The target is the damage-inducible protein DinB from Flavobacterium.

Target sequence: MNLSEFLMPEFQHEMASTRKMLSALPEAELDFKPHEKAMSLAELANHLAEIPTWIPITLLQPELDFSTLNYTPTNYRTVAALLEAFDANVAEAQKLLQEAQNETFQEQWTMRNGETVYFTLPKMSVYRMFVMNHTIHHRGQMSTYIRSVGGKVPGMYGPTADEN

Starting minibinder: SDEKVEELKNLFKKVFMEDGEDFDEEGPSQELFQEMLDLFRDLTDEEIKEVARSIKDKLGEESLQRFSFFHRMMLN

Backbone model:
Amino acid sequence: MNLSEFLMPEFQHEMASTRKMLSALPEAELDFKPHEKAMSLAELANHLAEIPTWIPITLLQPELDFSTLNYTPTNYRTVAALLEAFDANVAEAQKLLQEAQNETFQEQWTMRNGETVYFTLPKMSVYRMFVMNHTIHHRGQMSTYIRSVGGKVPGMYGPTADEN
Amino acid sequence: SDEKVEELKNLFKKVFMEDGEDFDEEGPSQELFQEMLDLFRDLTDEEIKEVARSIKDKLGEESLQRFSFFHRMMLN
């Protein structure tokens, strides 16, 4: 079985569904937090847009080394900017998934800080945990945020109260 | 609280700033990771921003990048 051909329909479906949720983002409500211990709607939306970047982080190298990390979290505050970033991240992720060999998914991937190793997992596990399950989890959170501020929640796996 | 804010700062230092053979693949580093994740869940957004500011001011921009990646990319 070609794993990239097997995974691609799910990836495309879930990213299209995520795009639909991001498109429904009410820009006037970006500072909303459902609880003081929760991220803002803006932070959640930016997180969702960045999740596909786990794919090049995982598939292109055997590790992430915090000692050489160069990272600044995005802070977009418009649907247009979020979708532009998300679409670019998905396009790169999709290309890498399409080109990935079965053996690549079985390779080990290590998170470390210099000589200190935190954990090592198969790349398939990183893809399942940090990309797919993570996207679905936060997308579910976003639907609740949007509903809480009176926005319209798009359908994902079935109709919502807001769709016919 | 001030106590939880200080605890997160201390855990961050243990996880990202200490060289150590205290960690193995299944040992203390996994436990410290989980403790840090639990504190992120138990702190307010304002408290997390306070920790981030303190990390930047005391430990520099590279440390802030590590904190920010962990917070944005690994935690819900």
């Amino acid at each position: 079985m070609n794993l990239s051909e097997f995974l691609m329909p799910e990836f495309q479906h879930e990213m299209a569904s995520t795009r639909k949720m991001l498109s429904a983002l009410p820009e006037a409500e970006l500072d909303f937090k459902p609880h003081e211990k929760a991220m803002s709607l803006a932070e959640l939306a930016n997180h969702l847009a960045e999740i596909p970047t786990w794919i090049p982080i995982t598939l292109l190298q055997p590790e992430l080394d915090f000692s050489t990390l160069n990272y600044t979290p995005t802070n977009y505050r418009t649907v247009a900017a979020l979708l532009e970033a998300f679409d670019a991240n998905v396009a790169e992720a999709q290309k890498l998934l399409q080109e990935a060999q079965n053996e690549t998914f079985q390779e080990q991937w290590t998170m470390r800080n210099g000589e200190t190793v935190y954990f090592t997992l198969p790349k398939m596990s990183v893809y399942r945990m940090f990309v797919m399950n993570h996207t679905i989890h936060h997308r579910g959170q976003m639907s609740t945020y949007i509903r809480s501020v009176g926005g319209k929640v798009p359908g994902m796996y079935g109709p919502t109260a807001d769709e016919n | 609280s001030d106590e939880k804010v200080e605890e997160l700062k201390n855990l961050f230092k243990k996880v990202f700033m200490e060289d150590g053979e205290d960690f193995d693949e299944e040992g203390p580093s996994q436990e410290l990771f989980q403790e840090m994740l639990d504190l992120f869940r138990d702190l307010t957004d304002e408290e997390i921003k306070e920790v981030a500011r303190s990390i930047k001011d005391k430990l520099g921009e590279e440390s802030l990048q590590r904190f920010s990646f962990f917070h944005r990319m690994m935690l819900n």

All structures and effects on binding described here are predicted by a model, not measured in a laboratory.

## Candidate 1: M73N/M74E

In binder helix 4, M73 rests against the target's E50, W54 and Y71, and M74 against its W54, M111, F119 and F130. What happens when M73N/M74E makes both polar?

The candidate ranks far worse than the start, which remains the working design. The binder can no longer be placed reliably. This largely hydrophobic surface probably suits methionine better than an amide or an acid, though neither replacement is tested alone.

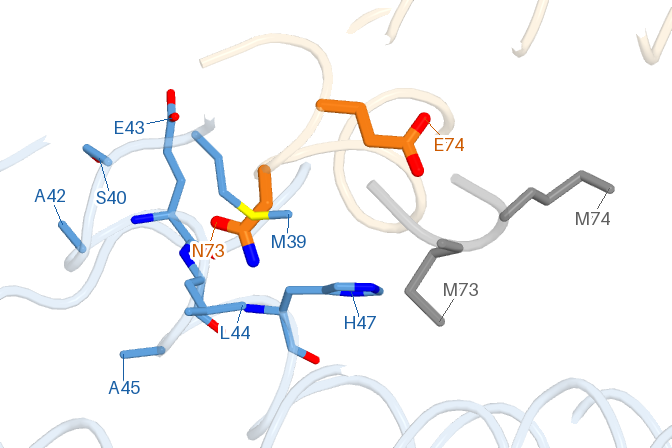
M73N/M74E laid onto the earlier pose, with old side chains gray, new ones orange and target residues, including M39, E43 and H47, blue. Throughout, dashed lines are the polar contacts of just the one model drawn; some don't hold up in repeat predictions, and the text doesn't count them.

## Candidate 2: E26Q

E26 lies in a binder loop and has no consistent target contact. Does removing its charge with E26Q matter?

The ranking is essentially unchanged, and the replacement is not kept. Q26 finds no steady partner either, which likely explains the indifference.

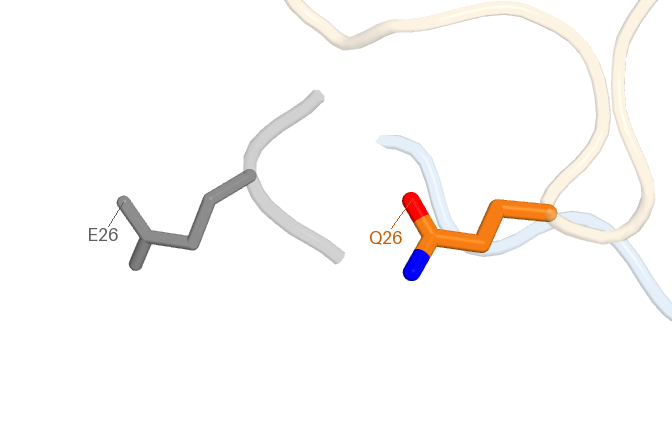
E26Q, with the old binder laid onto the new pose and no target residue near enough to draw.

## Candidate 3: R72S

R72, in binder helix 4, forms a salt bridge with target E50, lies against H47, Y71 and P73, and hydrogen bonds to the T74 backbone. How does R72S fare?

It ranks far worse and is dropped. The binder's placement becomes uncertain, plausibly because serine has neither the charge to pair with E50 nor the length to span the other partners.

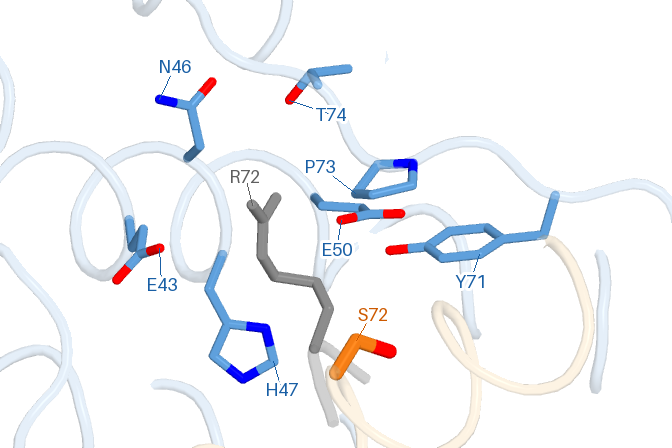
R72S beside target H47, E50, Y71, P73 and T74.

## Candidate 4: L75Y

L75, in the binder's tail, only grazes target H47, H134 and H138. What does the larger side chain of L75Y bring?

The result ranks far worse, so leucine stays. No convincing complex emerges. Tyrosine may be too bulky here, but leucine's faint contacts do not explain so large a loss.

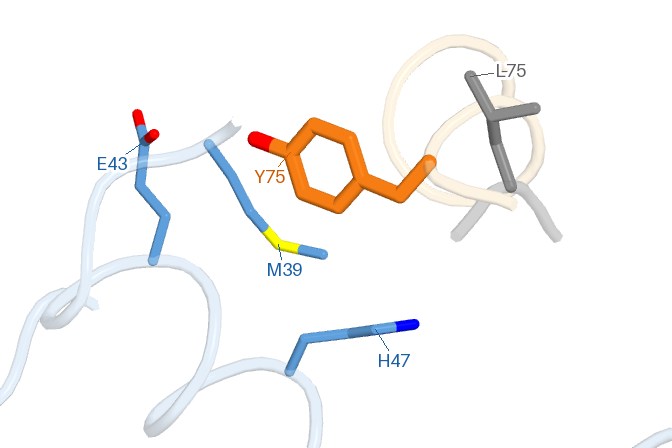
L75Y near target M39, E43 and H47.

## Candidate 5: Q65L/F69V

In binder helix 4, Q65 touches target N70 and Y71 and hydrogen bonds to the latter's backbone. Binder F69 nestles among target W54, I57, L64, F66, L69 and Y71. How does Q65L/F69V compare?

Ranking far worse, it is discarded. The model cannot settle on a placement. Valine probably underfills the hydrophobic pocket, while leucine cannot make glutamine's side-chain hydrogen bond, and either could contribute.

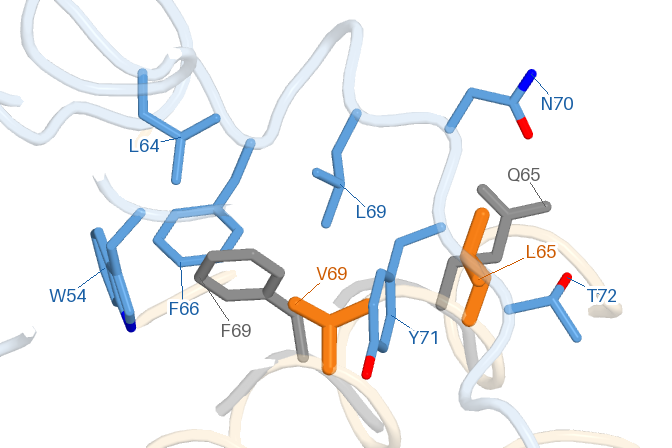
Q65L/F69V laid onto the earlier pose, by target W54, F66, L69 and Y71.

## Candidate 6: R66K

The binder's R66, also in helix 4, leans on the target's F66 and hydrogen bonds to its backbone. Does R66K, which preserves the charge, make a difference?

It ranks better and becomes the working design. K66 still touches target F66 but now hydrogen bonds to N113, and binder S29 gains contact with target Y118. The shorter lysine may fit more easily between F66 and N113.

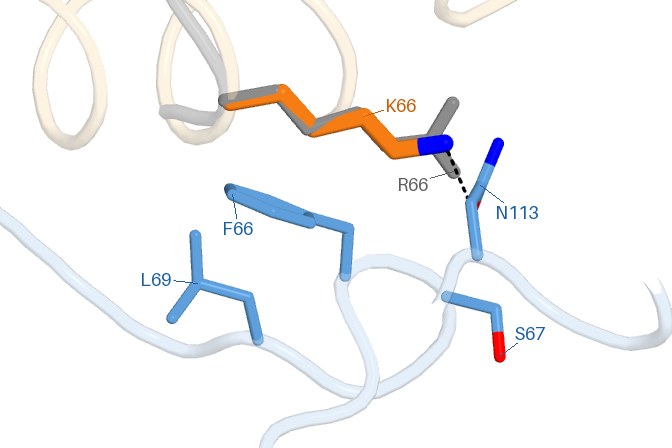
R66K with target F66, S67, L69 and N113.

## Candidate 7: S29A/Q30F

In binder helix 2, S29 touches target Y118 and Q30 touches target F119. What comes of making both nonpolar with S29A/Q30F?

The pair ranks better and joins R66K in the working design. A29 stays against Y118, while F30 reaches both Y118 and F119. A nonpolar surface likely suits these aromatic rings, although the credit cannot be divided between the replacements.

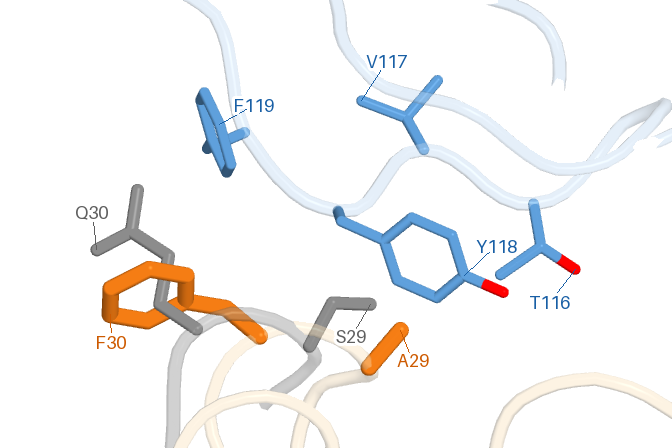
S29A/Q30F alongside target T116, V117, Y118 and F119.

## Candidate 8: T44D/Q65T

Binder loop residue T44 touches target E36, while binder Q65 lies against target Y71 and hydrogen bonds to its backbone. Where does T44D/Q65T land?

This candidate ranks worse and is set aside. D44 contacts target E36 and K37, bringing its negative charge close to that of E36. T65 touches target L69 and Y71 but lacks the hydrogen bond. Repulsion, the missing bond or both could be responsible.

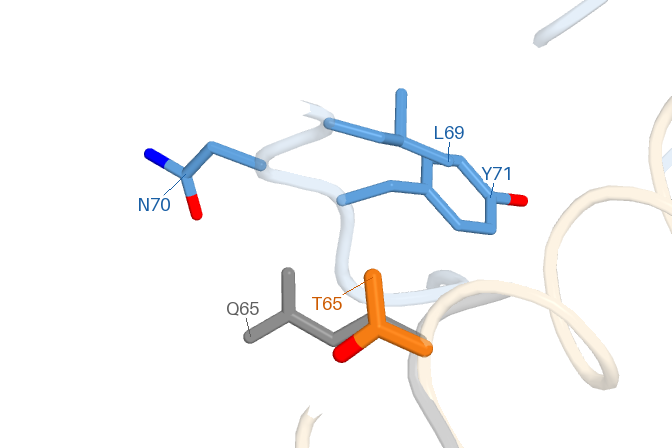
Q65T beside target L69, N70 and Y71.

## Candidate 9: F69W

Binder F69 occupies the pocket lined by target W54, I57, L64, F66, L69 and Y71. How does that pocket respond to the bigger ring of F69W?

Tryptophan ranks worse, so phenylalanine remains. W69 reaches target M111 but loses I57. Binder F30, R72 and M73 also lose contact with target Y118, P73 and Y71, respectively, suggesting that the extra bulk shifts the surrounding interface.

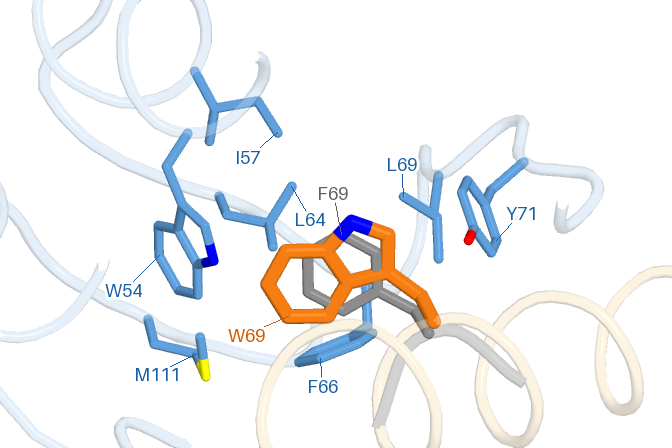
F69W among target W54, I57, F66, Y71 and M111.

## Candidate 10: A29S/R72D

Binder A29 sits against target Y118, and binder R72 pairs with target E50 while contacting H47, Y71, P73 and T74. What follows when A29S/R72D restores the serine and reverses the charge?

The design ranks far worse, and neither replacement is kept. D72 still touches H47 and Y71, even hydrogen bonding to the latter, but puts an acid near E50. S29 only brushes target V117 and Y118. Trading a salt bridge for repulsion is a likely cause, though the serine may contribute.

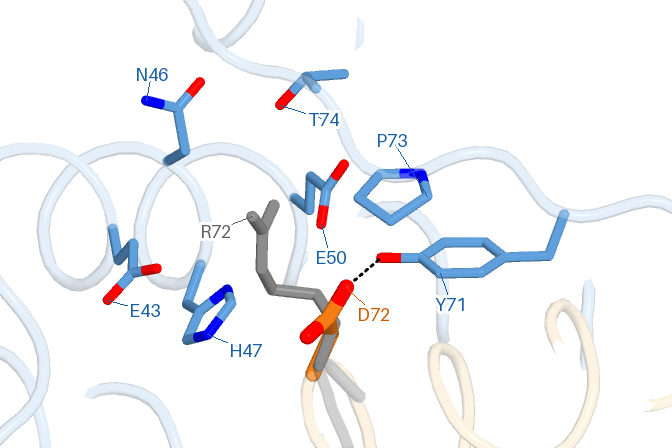
R72D near target H47, E50, Y71 and P73.

## Candidate 11: F69L

The ring of binder F69 reaches target W54, I57 and L64 as well as the loop residues F66, L69 and Y71. F69L keeps the position hydrophobic, so what does it change?

Leucine ranks far worse and is not adopted. It retains only the loop contacts, and binder M73 lets go of target E50 and Y71. Hydrophobicity alone seems insufficient without a side chain that spans the pocket.

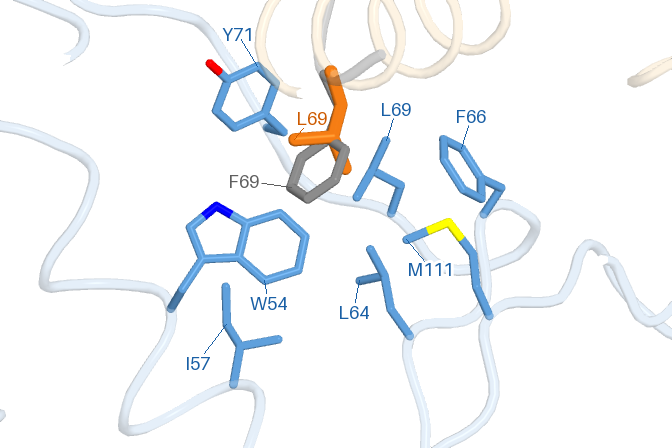
F69L among target W54, I57, L64, F66, L69 and Y71.

## Candidate 12: D42E/T44Y

D42, in binder helix 2, makes a salt bridge with target K37, and nearby binder T44 rests on target E36. What is the effect of enlarging both with D42E/T44Y?

Together they rank far worse, leaving the working design as it is. No dependable arrangement is predicted. A longer acid might misalign the salt bridge, or tyrosine might crowd the target loop, but there are no reliable new contacts to judge by.

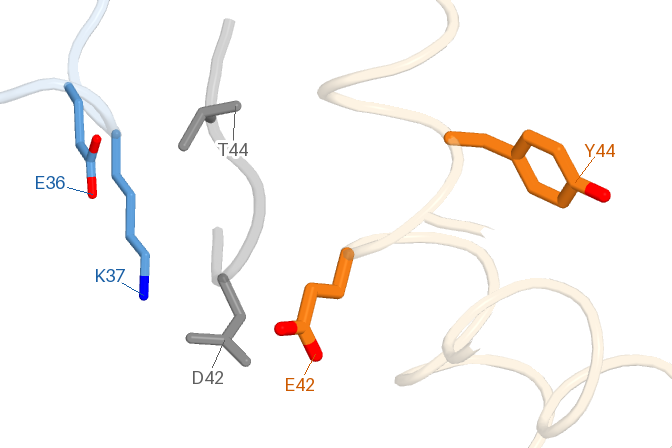
D42E/T44Y laid onto the earlier pose, next to target E36 and K37.

## Candidate 13: E18Q/F69K

Binder loop residue E18 hydrogen bonds to target T116, while binder F69 fills the pocket around target W54 and Y71. How does E18Q/F69K turn out?

It ranks far worse and is passed over. The binder's position on the target becomes doubtful. Burying lysine's charge in a hydrophobic pocket is the likelier problem, although E18Q is not tested separately.

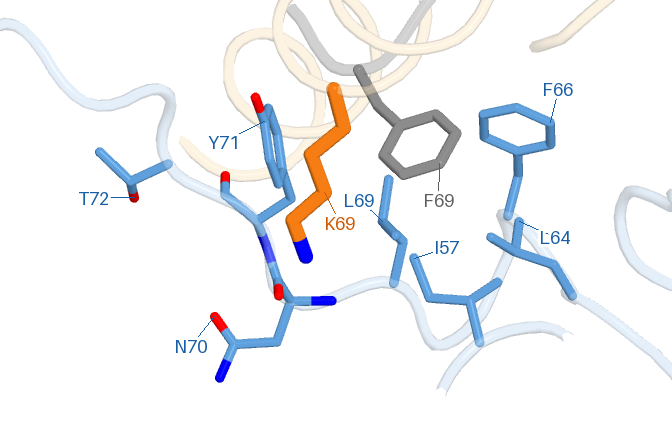
F69K laid onto the earlier pose, near target I57, L64, F66 and Y71.

## Candidate 14: R72S

Binder R72 still pairs with target E50 and contacts H47, Y71, P73 and T74. What does R72S do now that the working design carries S29A/Q30F/R66K?

Again it ranks far worse, and arginine stays. This time the binder can be placed, but S72 merely skims H47, E50 and Y71. Binder F69 and M73 also lose target I57 and E50, respectively. A new salt bridge from binder K49 to target E43 apparently cannot compensate.

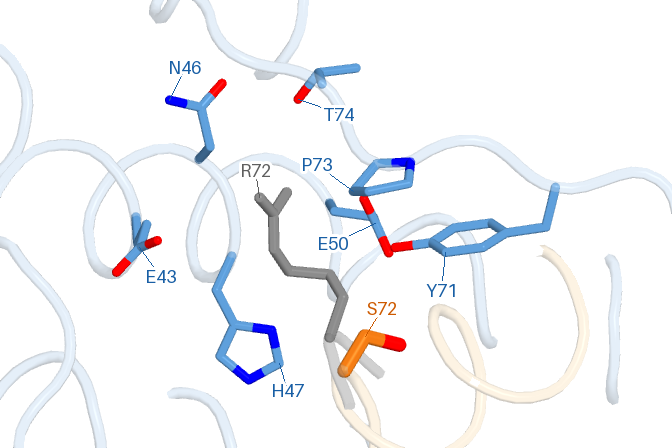
R72S with target E43, H47, E50 and Y71.

## Candidate 15: F16I

F16, in binder helix 1, lies against target F66, N113 and Y118 and has a backbone hydrogen bond with N113. What happens when F16I swaps its ring for a branched chain?

The candidate ranks far worse, so F16 is retained. I16 keeps only the hydrogen bond, and although binder F70 now meets target F66 and Y118, binder A29 loses Y118. Isoleucine probably lacks the reach and flat face to engage those rings.

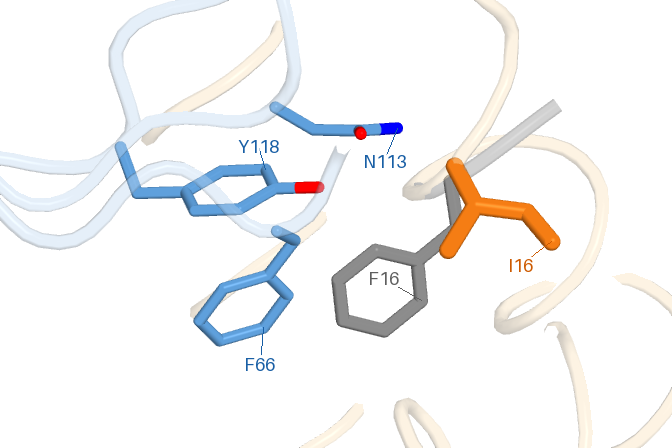
F16I beside target F66, N113 and Y118.

## Candidate 16: F69L/L75P

Binder F69 spans the pocket that includes target W54, I57 and L64. In the working design, binder L75 has backbone hydrogen bonds with target H47, H134 and H138. How does F69L/L75P fare?

This combination ranks far worse and is not carried forward. Binder L69 touches only target F66, L69 and Y71, while P75 has a backbone hydrogen bond with target H137 in place of the earlier ones. Since F69L alone causes a large drop, proline's own effect is unclear.

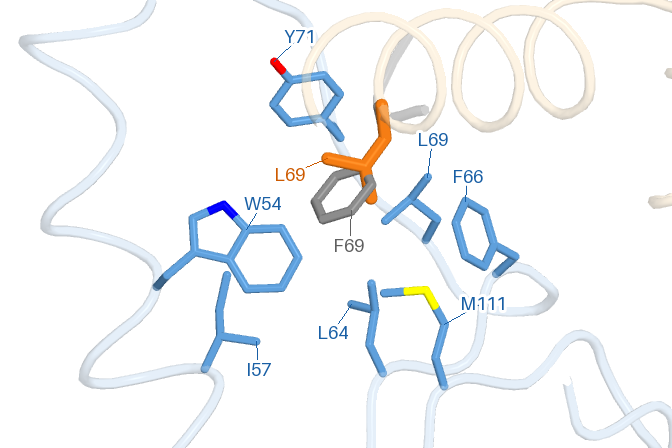
F69L with target W54, I57, L64, Y71 and M111.

## The final design

The best design is candidate 7, which carries S29A/Q30F/R66K. It ranks far better than the start, and its interface is predicted with confidence.

Final sequence: SDEKVEELKNLFKKVFMEDGEDFDEEGPAFELFQEMLDLFRDLTDEEIKEVARSIKDKLGEESLQKFSFFHRMMLN

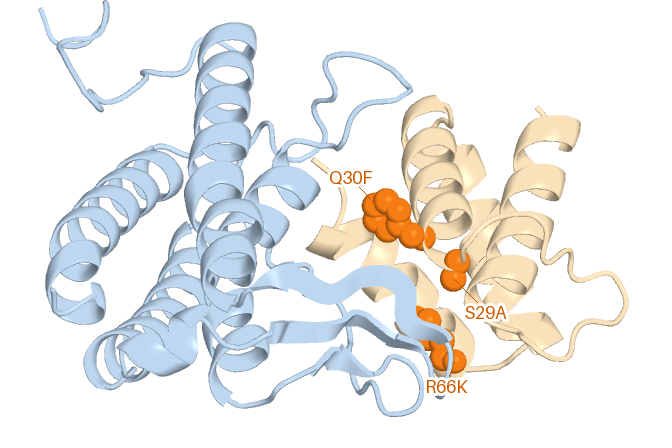
The final complex, with the target pale blue, the binder pale orange and the S29A/Q30F/R66K side chains as orange spheres.

## What the target wants

The predictions favor an interface centred on binder helix 4. Position 69 suits phenylalanine, with tryptophan apparently too large and leucine too small. Position 72 suits a long, positive side chain that reaches target E50. Methionines at 73 and 74 cover the surface around target W54, and lysine is preferred to arginine at 66.

Around target Y118 and F119, the predictions favor aromatic and nonpolar partners: binder F16, and A29 and F30 taken together. At the edges, they support keeping binder D42, T44, Q65 and L75, though only L75 is tested alone.

For predicted binding, the things to avoid are shrinking the binder's aromatic anchors, shortening or reversing the charged side chain at 72, and tyrosine at 75. Paired replacements also argue, less firmly, against polar groups in the hydrophobic centre and an acid beside target E36.